User: A leucine on one strand of the Rho-binding antiterminator from Pseudoalteromonas lies where both chains of an antibody Fv meet this target.

The target sequence is: MLSCEQHDYLEVACVYHFELEVTTTDGHSYLGLAKDVRYENKTQCLVLESGSVQNAVSIAQITSLVALTDNPYFQRVDAGF

The starting Fv is: VH: QVQLVQSGAEVKKPGSSVKVSCKASGGSISNSAVSWVRQAPGQGLEWMGWIIAKLGMTNYAQKFQGRVIITADESSNTAYMELNSLKSEDTAVYYCAKGLAFRDYKTGKIIAIILLIWGQGTMVTVSS VL: DIVLTQTPLSLPVSLGDQASISCRSSQSLLDSNGDSMLHWYLQKPGQSPKLLIYKASNRLSGVPDRFSGSGSGTDFTLKISRVEAEDLGVYFCSQSGSGLTTTFGAGTKLELK

The two are predicted to dock like this:
Amino acid sequence: MLSCEQHDYLEVACVYHFELEVTTTDGHSYLGLAKDVRYENKTQCLVLESGSVQNAVSIAQITSLVALTDNPYFQRVDAGF
Amino acid sequence: QVQLVQSGAEVKKPGSSVKVSCKASGGSISNSAVSWVRQAPGQGLEWMGWIIAKLGMTNYAQKFQGRVIITADESSNTAYMELNSLKSEDTAVYYCAKGLAFRDYKTGKIIAIILLIWGQGTMVTVSS
Amino acid sequence: DIVLTQTPLSLPVSLGDQASISCRSSQSLLDSNGDSMLHWYLQKPGQSPKLLIYKASNRLSGVPDRFSGSGSGTDFTLKISRVEAEDLGVYFCSQSGSGLTTTFGAGTKLELK
């Protein structure tokens, strides 16, 4: 379940279409435009678009969000566990 | 889905110029760096420069400074690379690539650009 | 100017072998965030280059786990734990941080014996 703070960063990134670097617990990194937050396979996912590829990244598995787009909201957010 | 489609192959005479186009679809070129990289037959990759259209910024490799002009037309979502005073050693495949800029976490300034999405390449042959 | 030196320039392998490619930078590639701005690209025959690993060790989505990058500062290594036919081609290391320029190593051709 997303914290309120985590949900706000993801919402901002999707609304304003930030390019993100997203790292997950399995050690994978994802680069792309933040498109949406939606359910896939009963898991809440961040949808990133990179060229012709869309990736649905499980939000529960995110360890960091880095904004590659200049913006007044955040540069880097690390998920707490 | 972002794709980069480049203009077709060209045959040029020494001393002339070439202008290669790179059209993006599925995403805007405005906020991204568009880089140009060439590869002579059997050779490695050689970076020529980039443009960040929204910032009005260009950066050219020193080797090409004064001969290369990189531009962008945001209304057509197309970047261009013009290489002047062509010589036979300019025979190469010319790639455009859409980049992502890494930024300093605290200041937001661009500190690096990587080349994520590449066009298909444009062969330019310079021969007498 | 930053010089990237790749070794070896040619790497003949059998399928299933481990492959190791070195890239050495004439200057440190550490940036203000503490990341090393060294990246690895693969160019398969007849294709455009394709990013595999960025910032020394970060595998791009869709790149198989058999690829790993390591190193920091000036000395970097790309390893392929078990080479498959689809891995054949020319590997380039690249730096992206010095003056917002890009430099490529000369390339390492991974090819069958």
């Amino acid at each position: 379940m997303l914290s309120c703070e985590q949900h706000d960063y993801l919402e901002v990134a999707c609304v304003y279409h930030f390019e993100l670097e997203v790292t997950t617990t399995d050690g994978h990194s994802y680069l792309g435009l933040a498109k949406d937050v939606r359910y896939e396979n009963k898991t809440q996912c961040l949808v990133l678009e990179s060229g012709s590829v869309q990736n649905a990244v499980s939000i529960a598995q995110i360890t960091s969000l880095v904004a590659l787009t200049d913006n007044p909201y955040f540069q880097r957010v690390d998920a707490g566990f | 889905q972002v794709q980069l489609v480049q203009s077709g192959a060209e045959v040029k005479k020494p001393g002339s110029s070439v202008k290669v186009s790179c059209k993006a679809s599925g995403g805007s070129i405005s906020n991204s760096a568009v880089s140009w990289v060439r590869q002579a037959p059997g050779q490695g990759l050689e970076w020529m420069g980039w443009i960040i259209a929204k910032l009005g910024m260009t950066n050219y490799a020193q080797k090409f400074q004064g001969r290369v002009i990189i531009t962008a037309d945001e209304s057509s979502n197309t970047a261009y690379m013009e290489l002047n005073s062509l010589k036979s050693e300019d025979t190469a495949v010319y790639y455009c690539a859409k980049g992502l800029a890494f930024r300093d976490y605290k200041t937001g300034k661009i500190i690096a650009i990587i080349l994520l999405i590449w066009g298909q390449g444009t062969m330019v042959t310079v021969s007498s | 100017d930053i010089v990237l030196t790749q070794t070896p320039l040619s790497l003949p392998v059998s399928l299933g072998d481990q492959a190791s490619i070195s890239c050495r930078s004439s200057q440190s590639l550490l940036d203000s965030n503490g990341d090393s701005m060294l990246h690895w690209y693969l160019q398969k025959p007849g294709q455009s280059p394709k990013l595999l690993i960025y910032k020394a060790s970060n595998r791009l989505s869709g790149v198989p786990d058999r690829f790993s990058g390591s190193g920091s500062g000036t000395d970097f290594t790309l390893k392929i734990s078990r080479v498959e036919a689809e891995d054949l081609g020319v590997y380039f290391c690249s730096q992206s941080g010095s003056g917002l320029t890009t430099t490529f190593g000369a390339g390492t051709k991974l090819e069958l014996k």

How should I read the results?

Advisor: Structures and effects alike are computed, with each mutant judged by its modelled interface rather than by experiment. Every mutant is built on and compared with the baseline, the best design so far. Numbering runs sequentially along each chain.

User: What does heavy-chain L100→S do?

Advisor: It is predicted to destabilize the complex. In CDR-H3, L100 rests against target E19, L31 and L68, all on strands or just beyond one. The mutant has no reliable pose, but a small polar serine probably leaves the leucines poorly covered. The starting design remains the baseline.

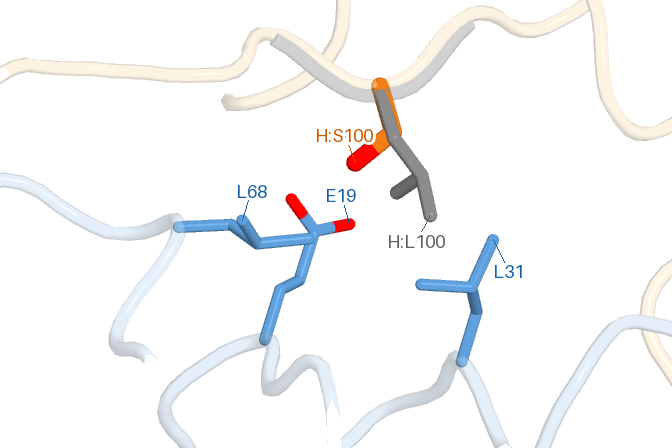
Heavy-chain L100→S is overlaid on the baseline pose near target E19, L31 and L68, with the old side chain gray, the new one orange and target residues blue. The close-ups each come from a single predicted structure, whose polar contacts are dashed; the discussion ignores those that don't recur across predictions.

User: And light-chain L60→Y?

Advisor: Predicted affinity decreases. This CDR-L2 leucine lies against target L31, a natural hydrophobic pairing. With tyrosine, the model cannot place the antibody confidently. The larger ring may fit poorly in the present arrangement, and the mutation is set aside.

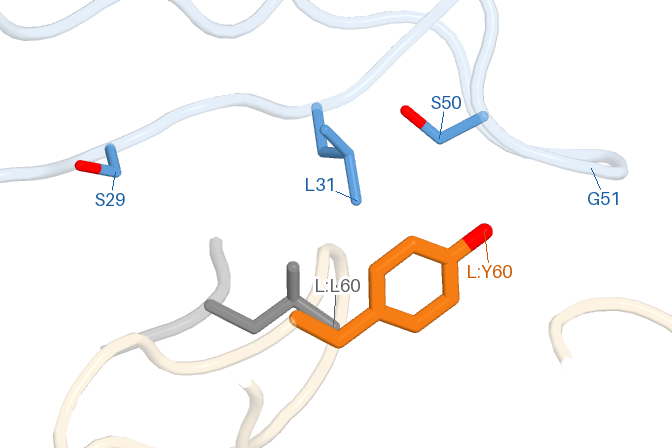
Light-chain L60→Y is shown with target S29, L31, S50 and G51.

User: What about heavy-chain F102→Y + light-chain L60→Y?

Advisor: That is a large predicted loss. Heavy-chain F102, in CDR-H3, sits against target L68, so both mutations alter nonpolar contacts, and no dependable pose emerges. The pair fares worse than light-chain L60→Y alone, suggesting that the added hydroxyl at heavy-chain 102 is a burden in this setting. The baseline stands.

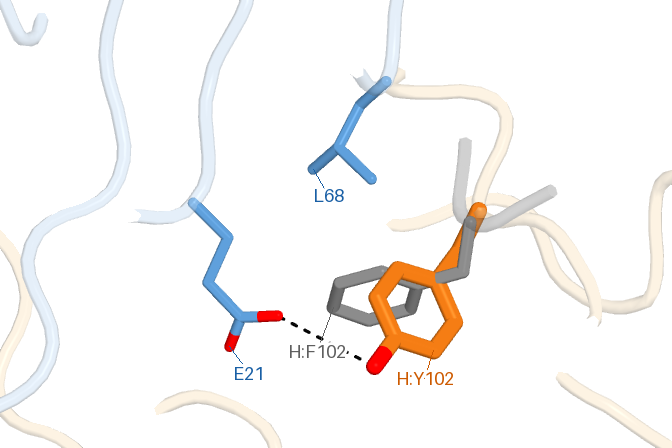
Heavy-chain F102→Y appears beside target E21 and L68.

User: How does light-chain Y54→A fare?

Advisor: Predicted affinity decreases sharply. Although it is a framework residue, Y54 lies across target E21, S29 and L31 and hydrogen-bonds to E21 and S29. Alanine gives no trustworthy pose, probably because a methyl group cannot cover the strand surface that the ring does. The tyrosine stays.

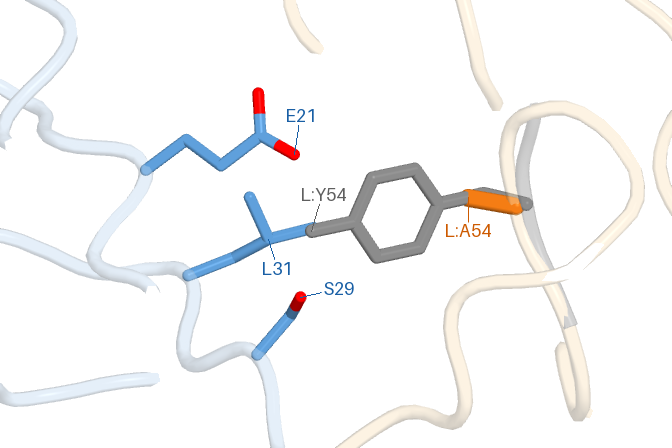
Light-chain Y54→A is overlaid on the baseline pose with target E21, S29 and L31.

User: What happens with heavy-chain K98→H + light-chain R59→S?

Advisor: Predicted affinity is essentially unchanged. In CDR-H3, the salt bridge from K98 to target E19 becomes a hydrogen bond from histidine. In CDR-L2, R59 only grazes target H28 and S29, and serine still brushes S29. Target E19 seems to accept either polar partner, though the two mutations could offset each other. Neither is carried forward.

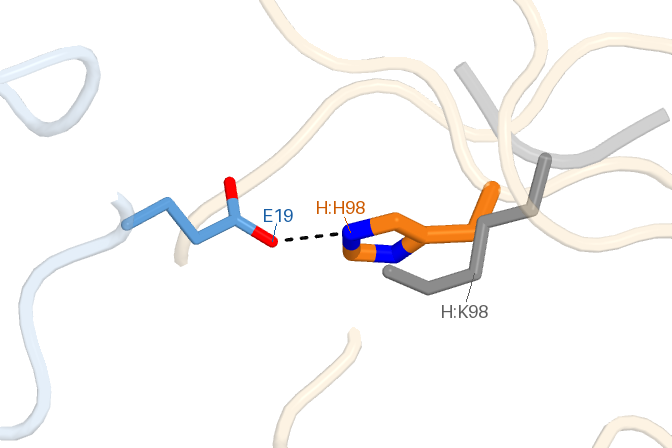
Heavy-chain K98→H is shown with target E19.

User: And light-chain L60→R?

Advisor: It is predicted to destabilize the complex severely. The leucine's contact with target L31 is nonpolar, and a charged guanidinium group is presumably a poor substitute there. The mutant's pose is too uncertain to confirm this, and the baseline holds.

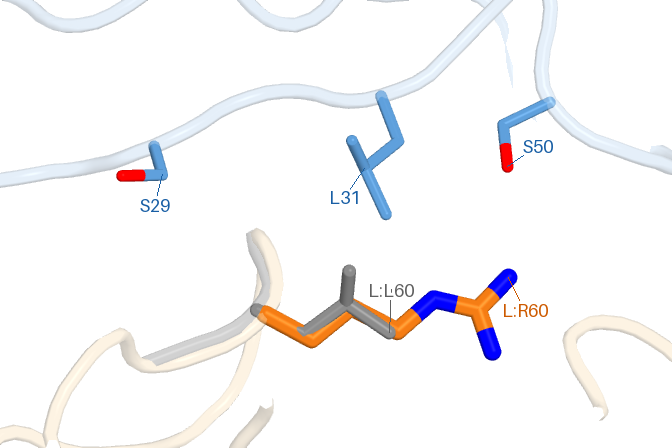
Light-chain L60→R is overlaid on the baseline pose near target S29, L31 and S50.

User: What does heavy-chain A101→K + light-chain L60→Y do?

Advisor: Predicted affinity increases, and this becomes the baseline. In CDR-H3, A101 has only a glancing contact with target L68, whereas lysine forms a salt bridge with D70 in the adjoining target loop. Light-chain Y60 packs against target L31 and S50.

The pose also shifts. Heavy-chain R103 gives up its hydrogen bond to the target L68 backbone, pairs with D70 and leans on Q75, while heavy-chain N31 bonds to the D70 backbone. Heavy-chain Q1 and V2 lose backbone hydrogen bonds to target E49 and G51, respectively. Since light-chain L60→Y alone is a predicted loss, the lysine may favor a pose that accommodates the ring, but its effect alone is untested.

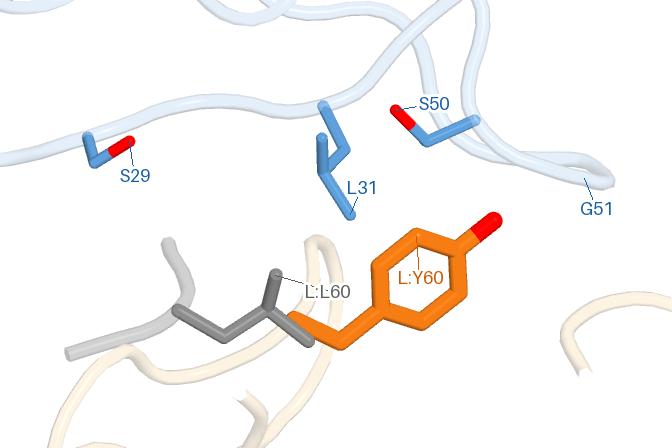
Light-chain L60→Y is drawn among target S29, L31, S50 and G51.

User: What about heavy-chain F102→Y on this baseline?

Advisor: It is predicted to stabilize the complex and is carried forward. The ring keeps its contact with target L68, and now also packs against and hydrogen-bonds to target E21. Heavy-chain N31 gains contact with target T69. The same mutation hurts in the earlier pair, which lacks heavy-chain K101, so the shifted pose may be what lets the hydroxyl find its partner.

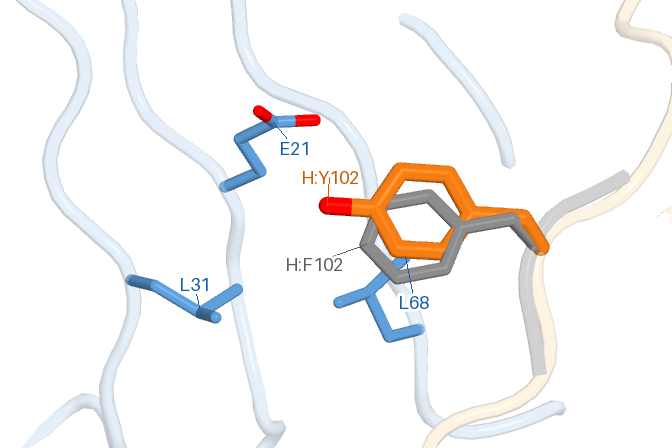
Heavy-chain F102→Y is shown with target E21, L31 and L68.

User: How does heavy-chain N31→Y + R103→L fare?

Advisor: The result is a large predicted loss. In CDR-H1, N31 nestles against target T69 and D70 and bonds to the D70 backbone, while R103 in CDR-H3 forms a salt bridge with D70. Tyrosine may crowd that loop, and leucine cannot pair with a charge. With no reliable pose and two mutations, the blame cannot be divided. Both are dropped.

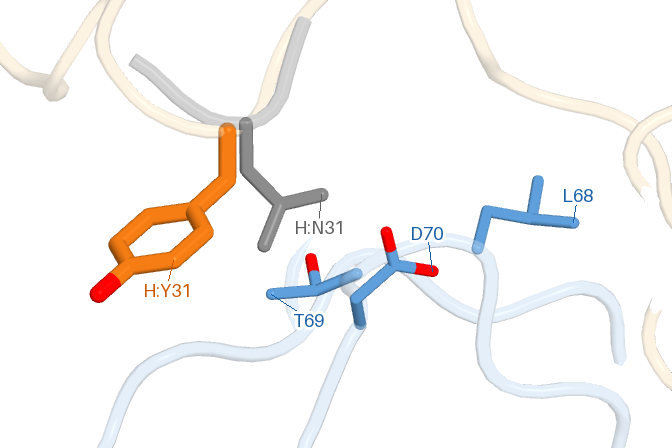
Heavy-chain N31→Y is overlaid on the baseline pose beside target L68, T69 and D70.

User: And heavy-chain N31→Y + Y105→E?

Advisor: Predicted affinity decreases steeply, so the baseline stays. Besides replacing the asparagine at the target D70 loop, this removes a CDR-H3 ring that lies against target R76. Glutamate could in principle pair with arginine, but no convincing pose appears. Heavy-chain N31→Y is common to both mutants and so is suspect, though it is never tested alone.

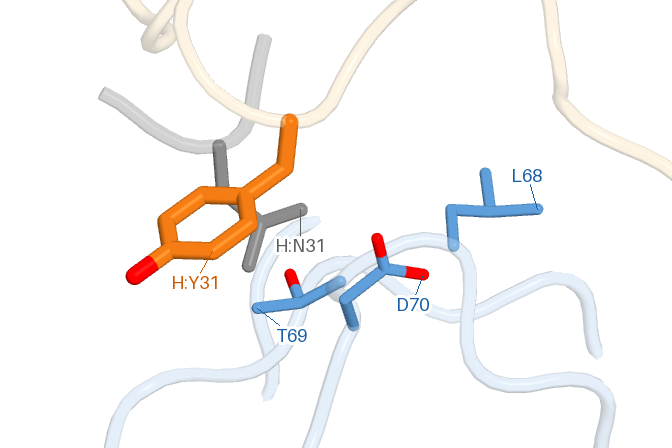
Heavy-chain N31→Y appears with target L68, T69 and D70.

User: What happens with heavy-chain G26→T + G108→R?

Advisor: The pair is predicted to destabilize the complex greatly and is discarded. G26 in CDR-H1 has no consistent target contact, G108 in CDR-H3 just skims target Q75, and the mutant's placement is uncertain. The contacts do not explain this result. Glycine permits backbone shapes that other residues resist, so either loop may be distorted.

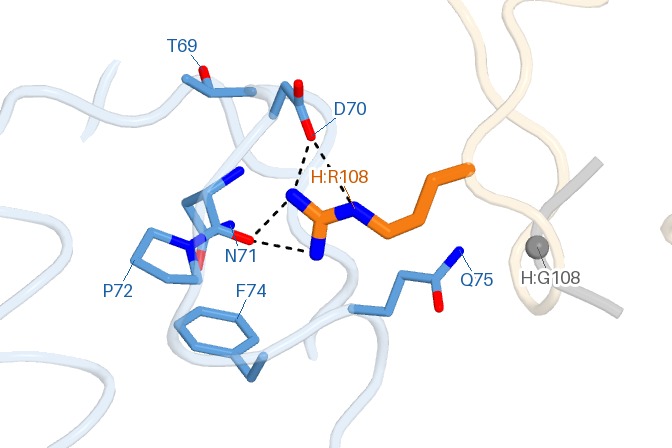
Heavy-chain G108→R is shown near target T69, D70, N71, P72, F74 and Q75.

User: What does light-chain Y54→F do?

Advisor: It brings a predicted gain and becomes the baseline. Beforehand, the tyrosine hydrogen-bonds to the side chain and backbone of target S29 and rests on L31. Phenylalanine gives up those bonds and packs against both residues. Taken with the alanine mutant, this suggests that the ring is what matters. The hydroxyl's bonds may not repay the cost of removing it from water.

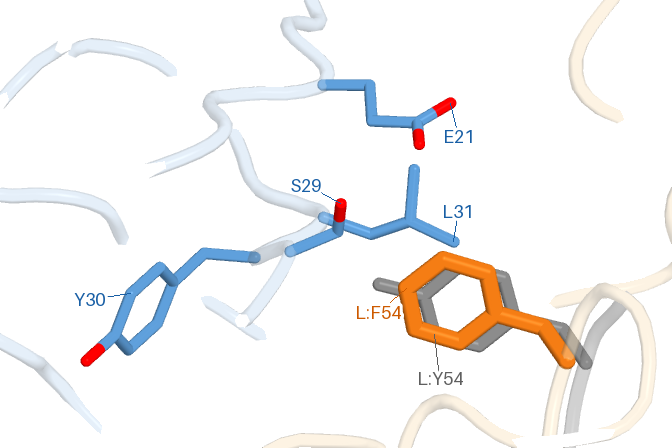
Light-chain Y54→F is drawn with target E21, S29, Y30 and L31.

User: What about heavy-chain L55→S + D104→G?

Advisor: Predicted affinity decreases, and neither mutation is kept. In CDR-H2, L55 lightly touches target D70, while serine makes no lasting contact. In CDR-H3, the backbone hydrogen bond from position 104 to target Q75 survives with glycine. Heavy-chain N31 loses its packing against D70, so a looser hold on that target loop is a possible cause.

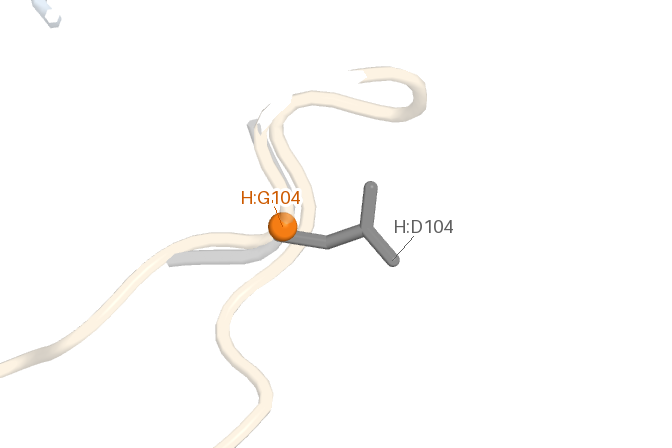
Heavy-chain D104→G is shown, with no target residue close enough to draw.

User: And heavy-chain N31→D + D104→T?

Advisor: This is a heavy predicted loss, leaving the baseline in place. Aspartate lacks the amide with which N31 can donate a hydrogen bond to the target D70 backbone, and it brings negative charge close to that acidic residue. Branched threonine could disturb the backbone bond from heavy-chain 104 to target Q75. Both explanations are tentative, because the pose is unresolved and the mutations come together.

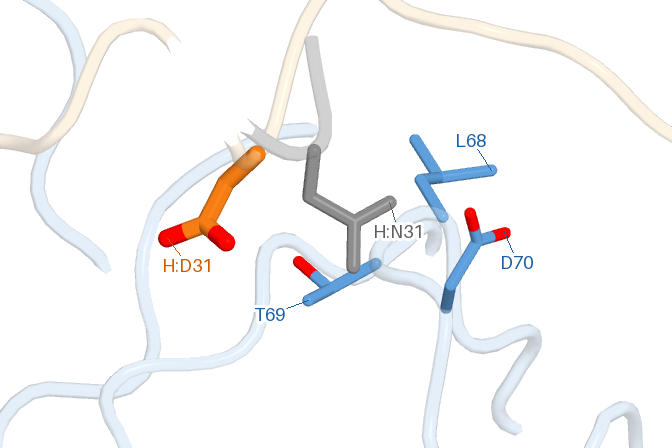
Heavy-chain N31→D appears beside target L68, T69 and D70.

User: How does heavy-chain L55→K + R103→K fare?

Advisor: It is predicted to destabilize the complex and is not adopted. K55 turns a faint contact with target D70 into a salt bridge, and K103 retains the arginine's bridge to the same residue. However, heavy-chain N31 loses both its packing on D70 and its hydrogen bond to that backbone. Crowding more positive groups around one aspartate may displace a useful neutral contact.

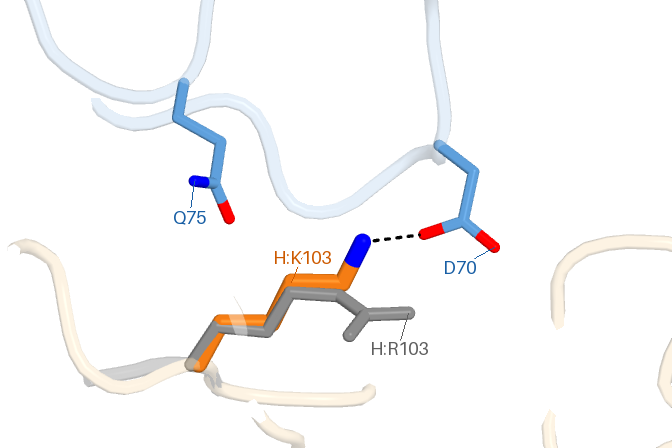
Heavy-chain R103→K is shown with target D70 and Q75.

User: Which design is best overall?

Advisor: The one carrying heavy-chain A101→K + F102→Y and light-chain Y54→F + L60→Y. It shows a large predicted gain over the start, with moderate confidence in its modelled interface.

Its sequence is: VH: QVQLVQSGAEVKKPGSSVKVSCKASGGSISNSAVSWVRQAPGQGLEWMGWIIAKLGMTNYAQKFQGRVIITADESSNTAYMELNSLKSEDTAVYYCAKGLKYRDYKTGKIIAIILLIWGQGTMVTVSS VL: DIVLTQTPLSLPVSLGDQASISCRSSQSLLDSNGDSMLHWYLQKPGQSPKLLIFKASNRYSGVPDRFSGSGSGTDFTLKISRVEAEDLGVYFCSQSGSGLTTTFGAGTKLELK

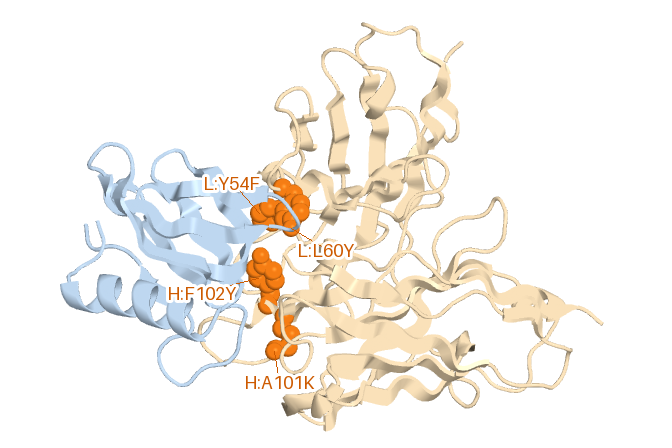
The whole final complex is shown with the target pale blue, the binder pale orange and the side chains that differ from the start as orange spheres.

User: What does this target want from a binder?

Advisor: The predictions favor nonpolar cover for target L31 and L68, with polar partners for the acidic residues nearby. Light-chain F54 and Y60 cover L31, and heavy-chain L100 and Y102 cover L68. The tyrosines at light-chain 60 and heavy-chain 102 are favored only in designs that also carry heavy-chain K101.

Target D70 takes salt bridges from heavy-chain K101 and R103, and a backbone hydrogen bond from the small, neutral heavy-chain N31. Target E21 pairs with heavy-chain Y102 and light-chain K55, and target E19 with heavy-chain K98, where histidine also seems tolerated. At the edges, heavy-chain Y105 lies on target V66 and R76, and light-chain S61 bonds to target S50 and N55.

The predictions argue against serine at heavy-chain 100, alanine at light-chain 54 and arginine at light-chain 60. Less certainly, since the evidence comes from paired mutations, they disfavor a bulky or acidic residue at heavy-chain 31, replacing heavy-chain G26 and G108 together, and adding charge around target D70 at the expense of the asparagine's contacts.